User: The target is a PadR family transcriptional regulator from Holdemania, possibly just one domain of it, and the binder is an antibody Fv.

Target: MNYDKGLIAGSSALLVLSLLKEQERYGYELIKTLKDRSNDAFDFKEGTLYPILHKMENEGWIRSENKTVNGRTRRYYAITARGVKQLEVQQEQWSHFSSAVNQVLSFQGSGS

Starting design: VH: QVQLQESGPGLVKPSQTLSLTCSFSGFSLSTSGVIVGWIRQPSGKGLEWLAYIDSEDDKEYNPSLKSRLTISKDTSKNQVSLKITSVTAADTAVYFCARRINSFFAYWGQGTLVTVSS VL: DIQMTQSTSSLSASVGDRVTITCRASQRIKDYFAWYQQKPGKAVKLLIYYAAFLASGVPSRFSGSGSGTDYTLTISSLQQEDFATYFCQQALSLPYTFGQGTKLEIK

Where does the antibody sit?

Model: It covers the target's L20 to E29 stretch, strand residues including R63, K67, V69 and I79, and the helix bearing A81 and V84. All structures and outcomes here are computed, with binding judged from modelled interfaces rather than measured. Antibody residues are marked heavy or light, and the rest are the target's. Numbering is sequential along each chain, not by an antibody scheme.

User: The starting design is the first incumbent, the one to beat. What does heavy T31S do?

Model: Heavy T31, in CDR-H1, only grazes Q23. The variant ranks about the same, so the incumbent stays. Serine finds no lasting contact. Elsewhere, heavy S103 gains a hydrogen bond to R63, while light chain packing on V84 and E88 is reduced.

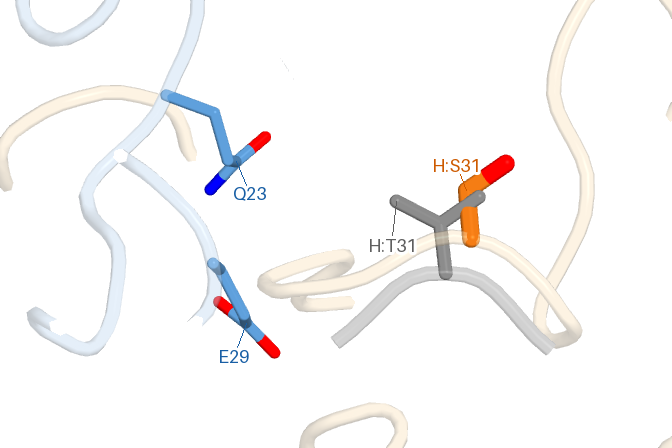
Heavy T31S is shown with the old side chain gray, the new one orange, and target residues Q23 and E29 blue. These views use one predicted model apiece and draw its polar contacts as dashes; the discussion ignores those that don't recur across predictions.

User: And heavy S32I, next door?

Model: Heavy S32 hydrogen-bonds to E29 and rests against it, while its backbone bonds to Q23. The replacement scores level with the incumbent and is not kept. Isoleucine retains the backbone bond and lies against Y26 and E29, so packing may offset the lost side-chain bond.

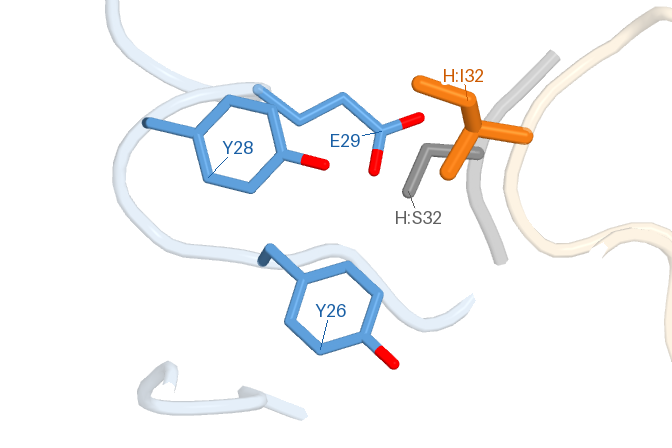
Heavy S32I is shown with target residues Y26, Y28 and E29.

User: What about heavy I35V?

Model: Heavy I35, also in CDR-H1, brushes E24 and Y76. The modelled interaction gets weaker. Valine, a carbon shorter, has no stable contact with the target, which suggests that isoleucine's extra reach matters.

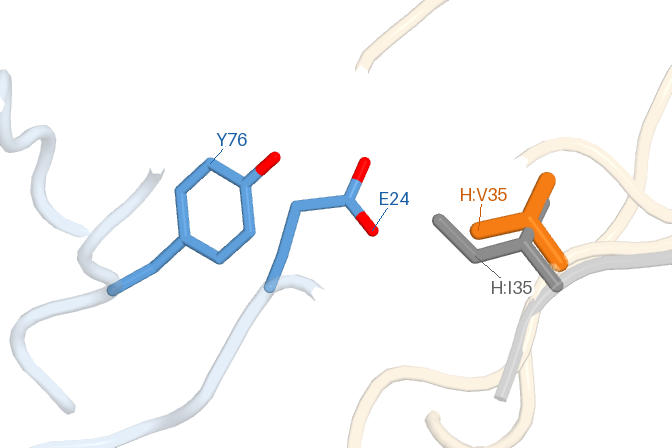
Heavy I35V appears beside target residues E24 and Y76.

User: How does heavy T31Y fare?

Model: This puts a ring in place of the threonine that skims Q23. The ranking hardly moves, and threonine stays. Tyrosine makes no steady contact, although heavy D58 now meets V69. With serine also neutral, this position seems peripheral.

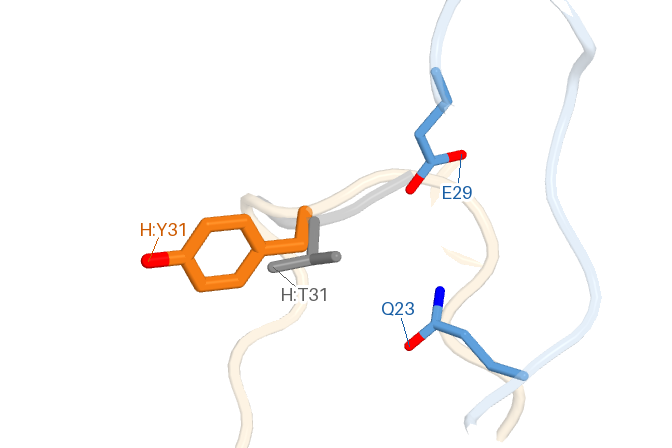
Heavy T31Y is drawn with target residues Q23 and E29.

User: What happens with heavy E56R?

Model: Heavy E56, in CDR-H2, leans on Y26. The variant scores below the incumbent. Arginine keeps that packing and adds a salt bridge to E29 and a hydrogen bond to Y76, so the contacts don't explain the result. One possibility is that positive charge is unwelcome near K67 and R74.

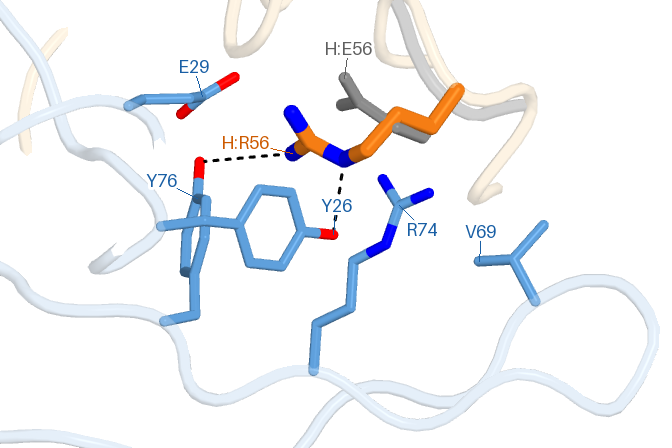
Heavy E56R is shown among target residues Y26, E29, R74 and Y76.

User: And heavy E56Y?

Model: The same glutamate on Y26 becomes an uncharged aromatic. Predicted binding is essentially unchanged, so the incumbent holds. Tyrosine sits against Y26 and E29 and hydrogen-bonds to Y28 and E29. Those bonds may only repay the cost of taking polar groups out of water.

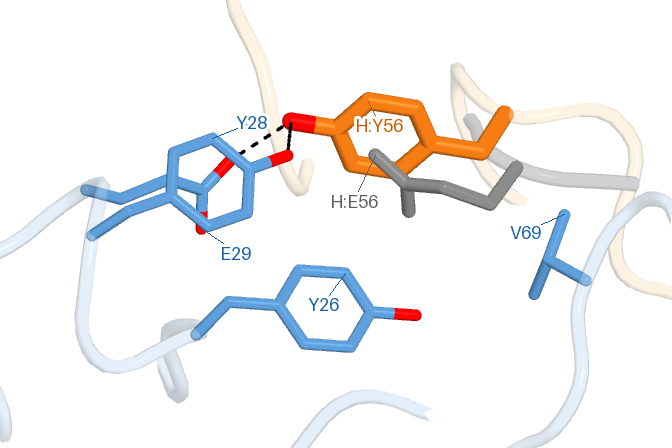
Heavy E56Y appears with target residues Y26, Y28, E29 and V69.

User: What does heavy N102R do?

Model: Heavy N102, in CDR-H3, nestles against E24 and I79, hydrogen-bonds to the L20 backbone, and bonds to E24 through its own backbone. The variant ranks far worse. It cannot be placed reliably on the target, so its contacts are unknown. Arginine is probably too long for this snug spot.

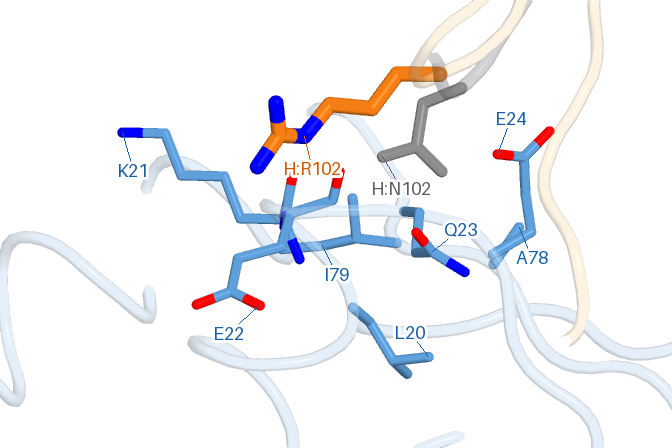
Heavy N102R is laid onto the earlier design's pose, near target residues L20, E24 and I79.

User: How about heavy N102D?

Model: This swaps the amide among L20, E24 and I79 for an acid of similar shape. It is a far poorer predicted binder, again without a dependable pose. Size alone therefore seems insufficient: aspartate's side chain cannot donate a hydrogen bond to a backbone carbonyl, and its charge may repel E24.

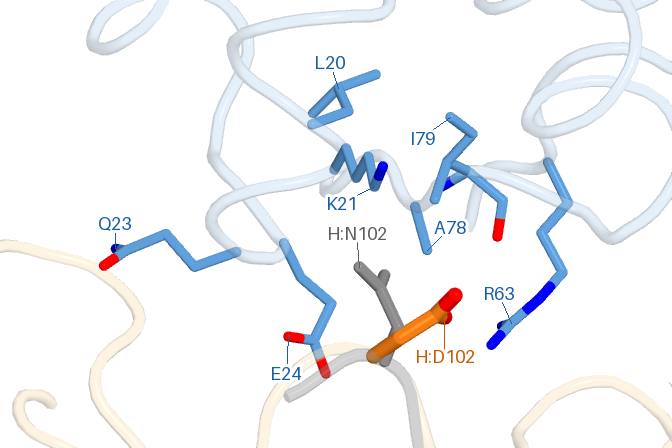
Heavy N102D is overlaid on the earlier design's pose, with target residues L20, E24, R63 and I79.

User: What comes of heavy D58Y?

Model: Heavy D58, in CDR-H2, forms a salt bridge with K67. The variant outperforms the starting design in silico and becomes the incumbent. Tyrosine lies against K67 and V69, where the lysine's hydrocarbon stem and the valine plausibly suit a ring.

Elsewhere, heavy E56 gains a salt bridge to R74, and heavy R100 comes near the similarly charged K67. Heavy S32 loses its bond to E29, light Y49 leaves V84, and light F53 leaves E88.

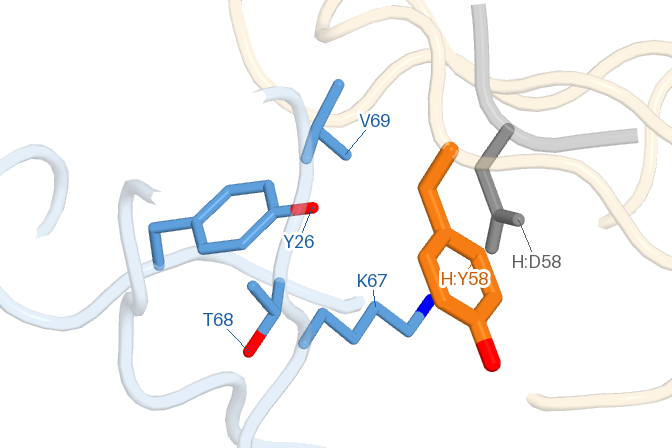
Heavy D58Y is shown with target residues Y26, K67, T68 and V69.

User: With that carried forward, what does heavy S103R do?

Model: Heavy S103, in CDR-H3, has only a glancing contact with E24. The variant ranks alongside the incumbent and is not adopted. Arginine ends up near R63, an unlikely partner given their shared positive charge, and the bridge from heavy E56 to R74 disappears, without evident net cost.

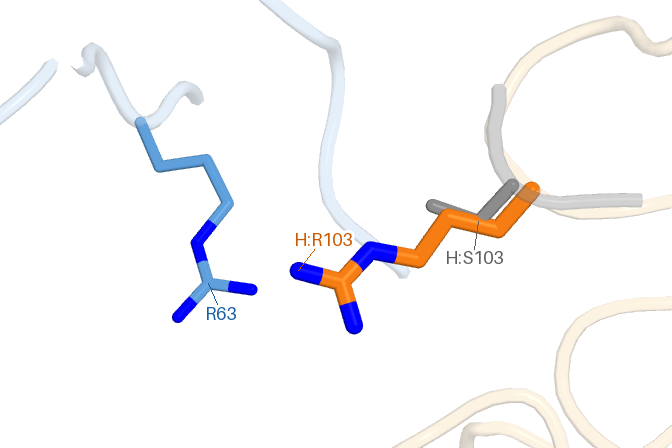
Heavy S103R appears next to target residue R63.

User: And heavy I101Y?

Model: Heavy I101, in the same loop, rests on Q23. The modelled interaction gets much weaker. Tyrosine spreads over K21, E22 and Q23 and hydrogen-bonds to the K21 backbone. The backbone of heavy S103 also bonds to E24, and light Y32 meets R63, but heavy N102 loses its bond to L20. The bulky ring may be dislodging an important neighbour.

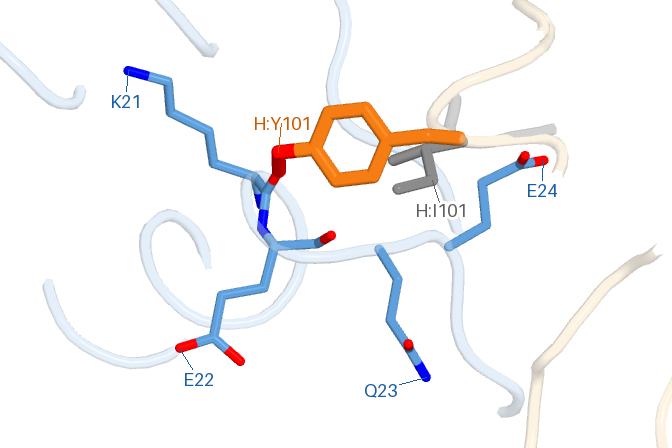
Heavy I101Y is drawn with target residues K21, E22, Q23 and E24.

User: What about heavy Y58S?

Model: This removes the ring lying on K67 and V69. The variant underperforms in silico, so tyrosine stays. Serine holds no steady contact, and heavy E56 loses its bridge to R74. Gains elsewhere, including a salt bridge from heavy D54 to K67, apparently cannot make up for the ring's packing.

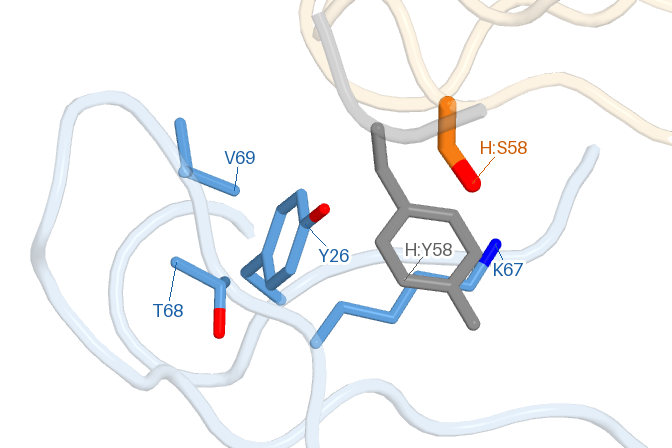
Heavy Y58S is shown beside target residues Y26, K67, T68 and V69.

User: How does light D31F compare?

Model: Light D31, in CDR-L1, has no persistent contact with the target. The replacement ranks worse. Phenylalanine merely brushes A81, though light Y49 regains V84 and light F53 regains E88. The contacts give no clear cause, but a hydrophobic ring left mostly exposed could be a poor trade for aspartate.

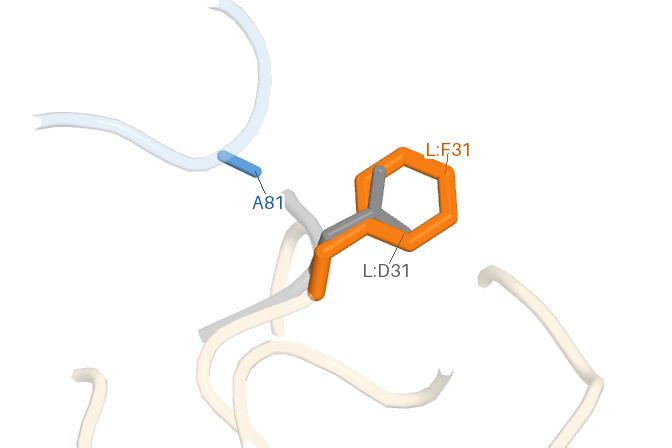
Light D31F appears with target residue A81.

User: What happens with heavy S103Y?

Model: The serine that grazes E24 now becomes aromatic. This variant scores above the incumbent and takes its place, carrying heavy D58Y/S103Y. Tyrosine hydrogen-bonds to R63 and presses against R63 and A78. Light Y32 also settles on R63, heavy N102 packs against I79, and heavy S32 recovers its bond to E29, while heavy E56 loses its bridge to R74. The ring probably fills space that serine cannot reach, without arginine's charge conflict.

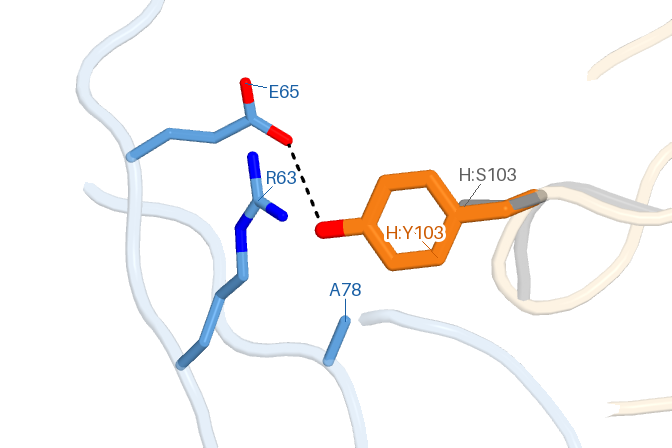
Heavy S103Y is shown with target residues R63, E65 and A78.

User: On that background, what does light Y50N do?

Model: Light Y50, in CDR-L2, hydrogen-bonds to the I79 backbone and covers T80 and A81. The variant is a poorer predicted binder and is dropped. Asparagine keeps only the A81 contact, likely because it is too short to reach I79. Heavy E56 and heavy N102 pick up contacts, apparently without compensating.

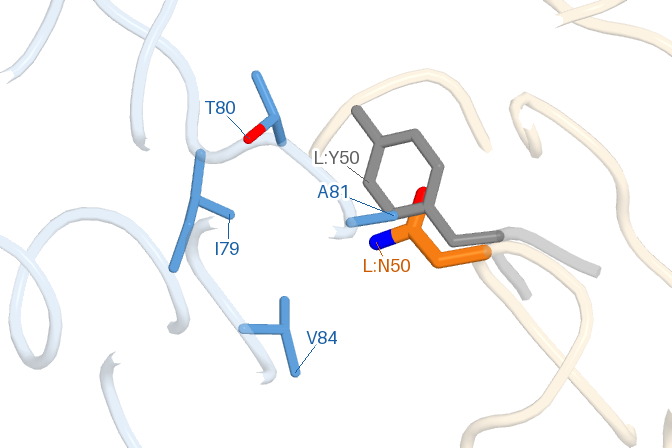
Light Y50N is drawn with target residues I79, T80, A81 and V84.

User: And heavy E56D?

Model: This shortens the acid resting on Y26. The variant scores about the same, leaving the incumbent in place. Aspartate keeps Y26 and forms a salt bridge with R74, while heavy D54 forms one with K67. These gains may be cancelled by heavy S32 leaving E29 and light Y32 losing its packing on R63.

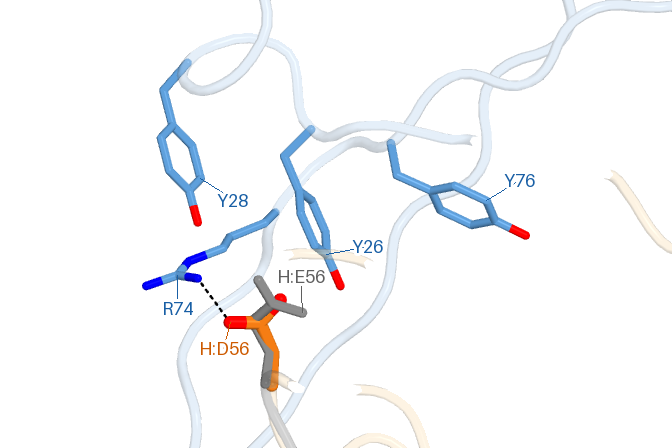
Heavy E56D appears among target residues Y26, Y28, R74 and Y76.

User: Which design is best overall?

Model: The one with heavy D58Y/S103Y, which ranks far better than the start and has a confidently predicted interface.

Final design: VH: QVQLQESGPGLVKPSQTLSLTCSFSGFSLSTSGVIVGWIRQPSGKGLEWLAYIDSEDYKEYNPSLKSRLTISKDTSKNQVSLKITSVTAADTAVYFCARRINYFFAYWGQGTLVTVSS VL: DIQMTQSTSSLSASVGDRVTITCRASQRIKDYFAWYQQKPGKAVKLLIYYAAFLASGVPSRFSGSGSGTDYTLTISSLQQEDFATYFCQQALSLPYTFGQGTKLEIK

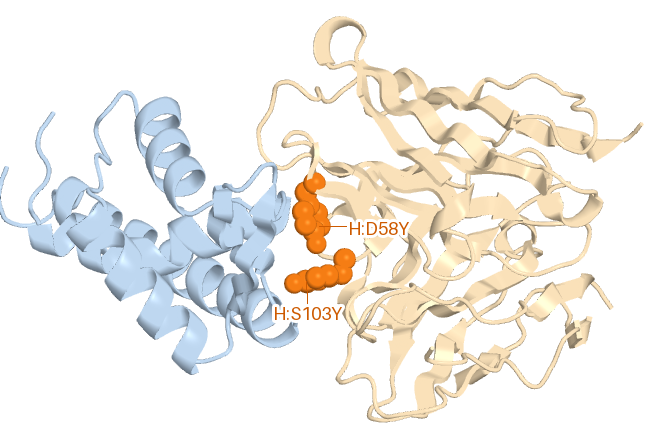
The whole final complex is shown with the target pale blue, the binder pale orange, and the heavy D58Y/S103Y side chains as orange spheres.

User: So what does this target want from a binder?

Model: The predictions favor tyrosine at heavy 58 against K67 and V69, at heavy 103 against R63 and A78, and at light 50, reaching the I79 backbone. They also favor a small neutral hydrogen-bond donor at heavy 102, where asparagine bonds to the backbones of L20 and I79, and isoleucine at heavy 35 and heavy 101, against E24 and Q23 respectively. Heavy R99 bonds to Q23, heavy R100 pairs with E24, light Y32 engages R63, and light F53 lies along A81, V84 and K85, though no replacement tests these.

Heavy 31 and heavy 32 tolerate the replacements tried, and heavy 56 accepts either acid or tyrosine. The predictions argue against charge at heavy 102, a bulky ring at heavy 101, arginine at heavy 56, phenylalanine at light 31, and shorter side chains at heavy 35, heavy 58 or light 50. Extra contacts alone are not enough: the favored changes lay rings against the target's basic strand residues while leaving heavy N102 bonded to the target's backbone.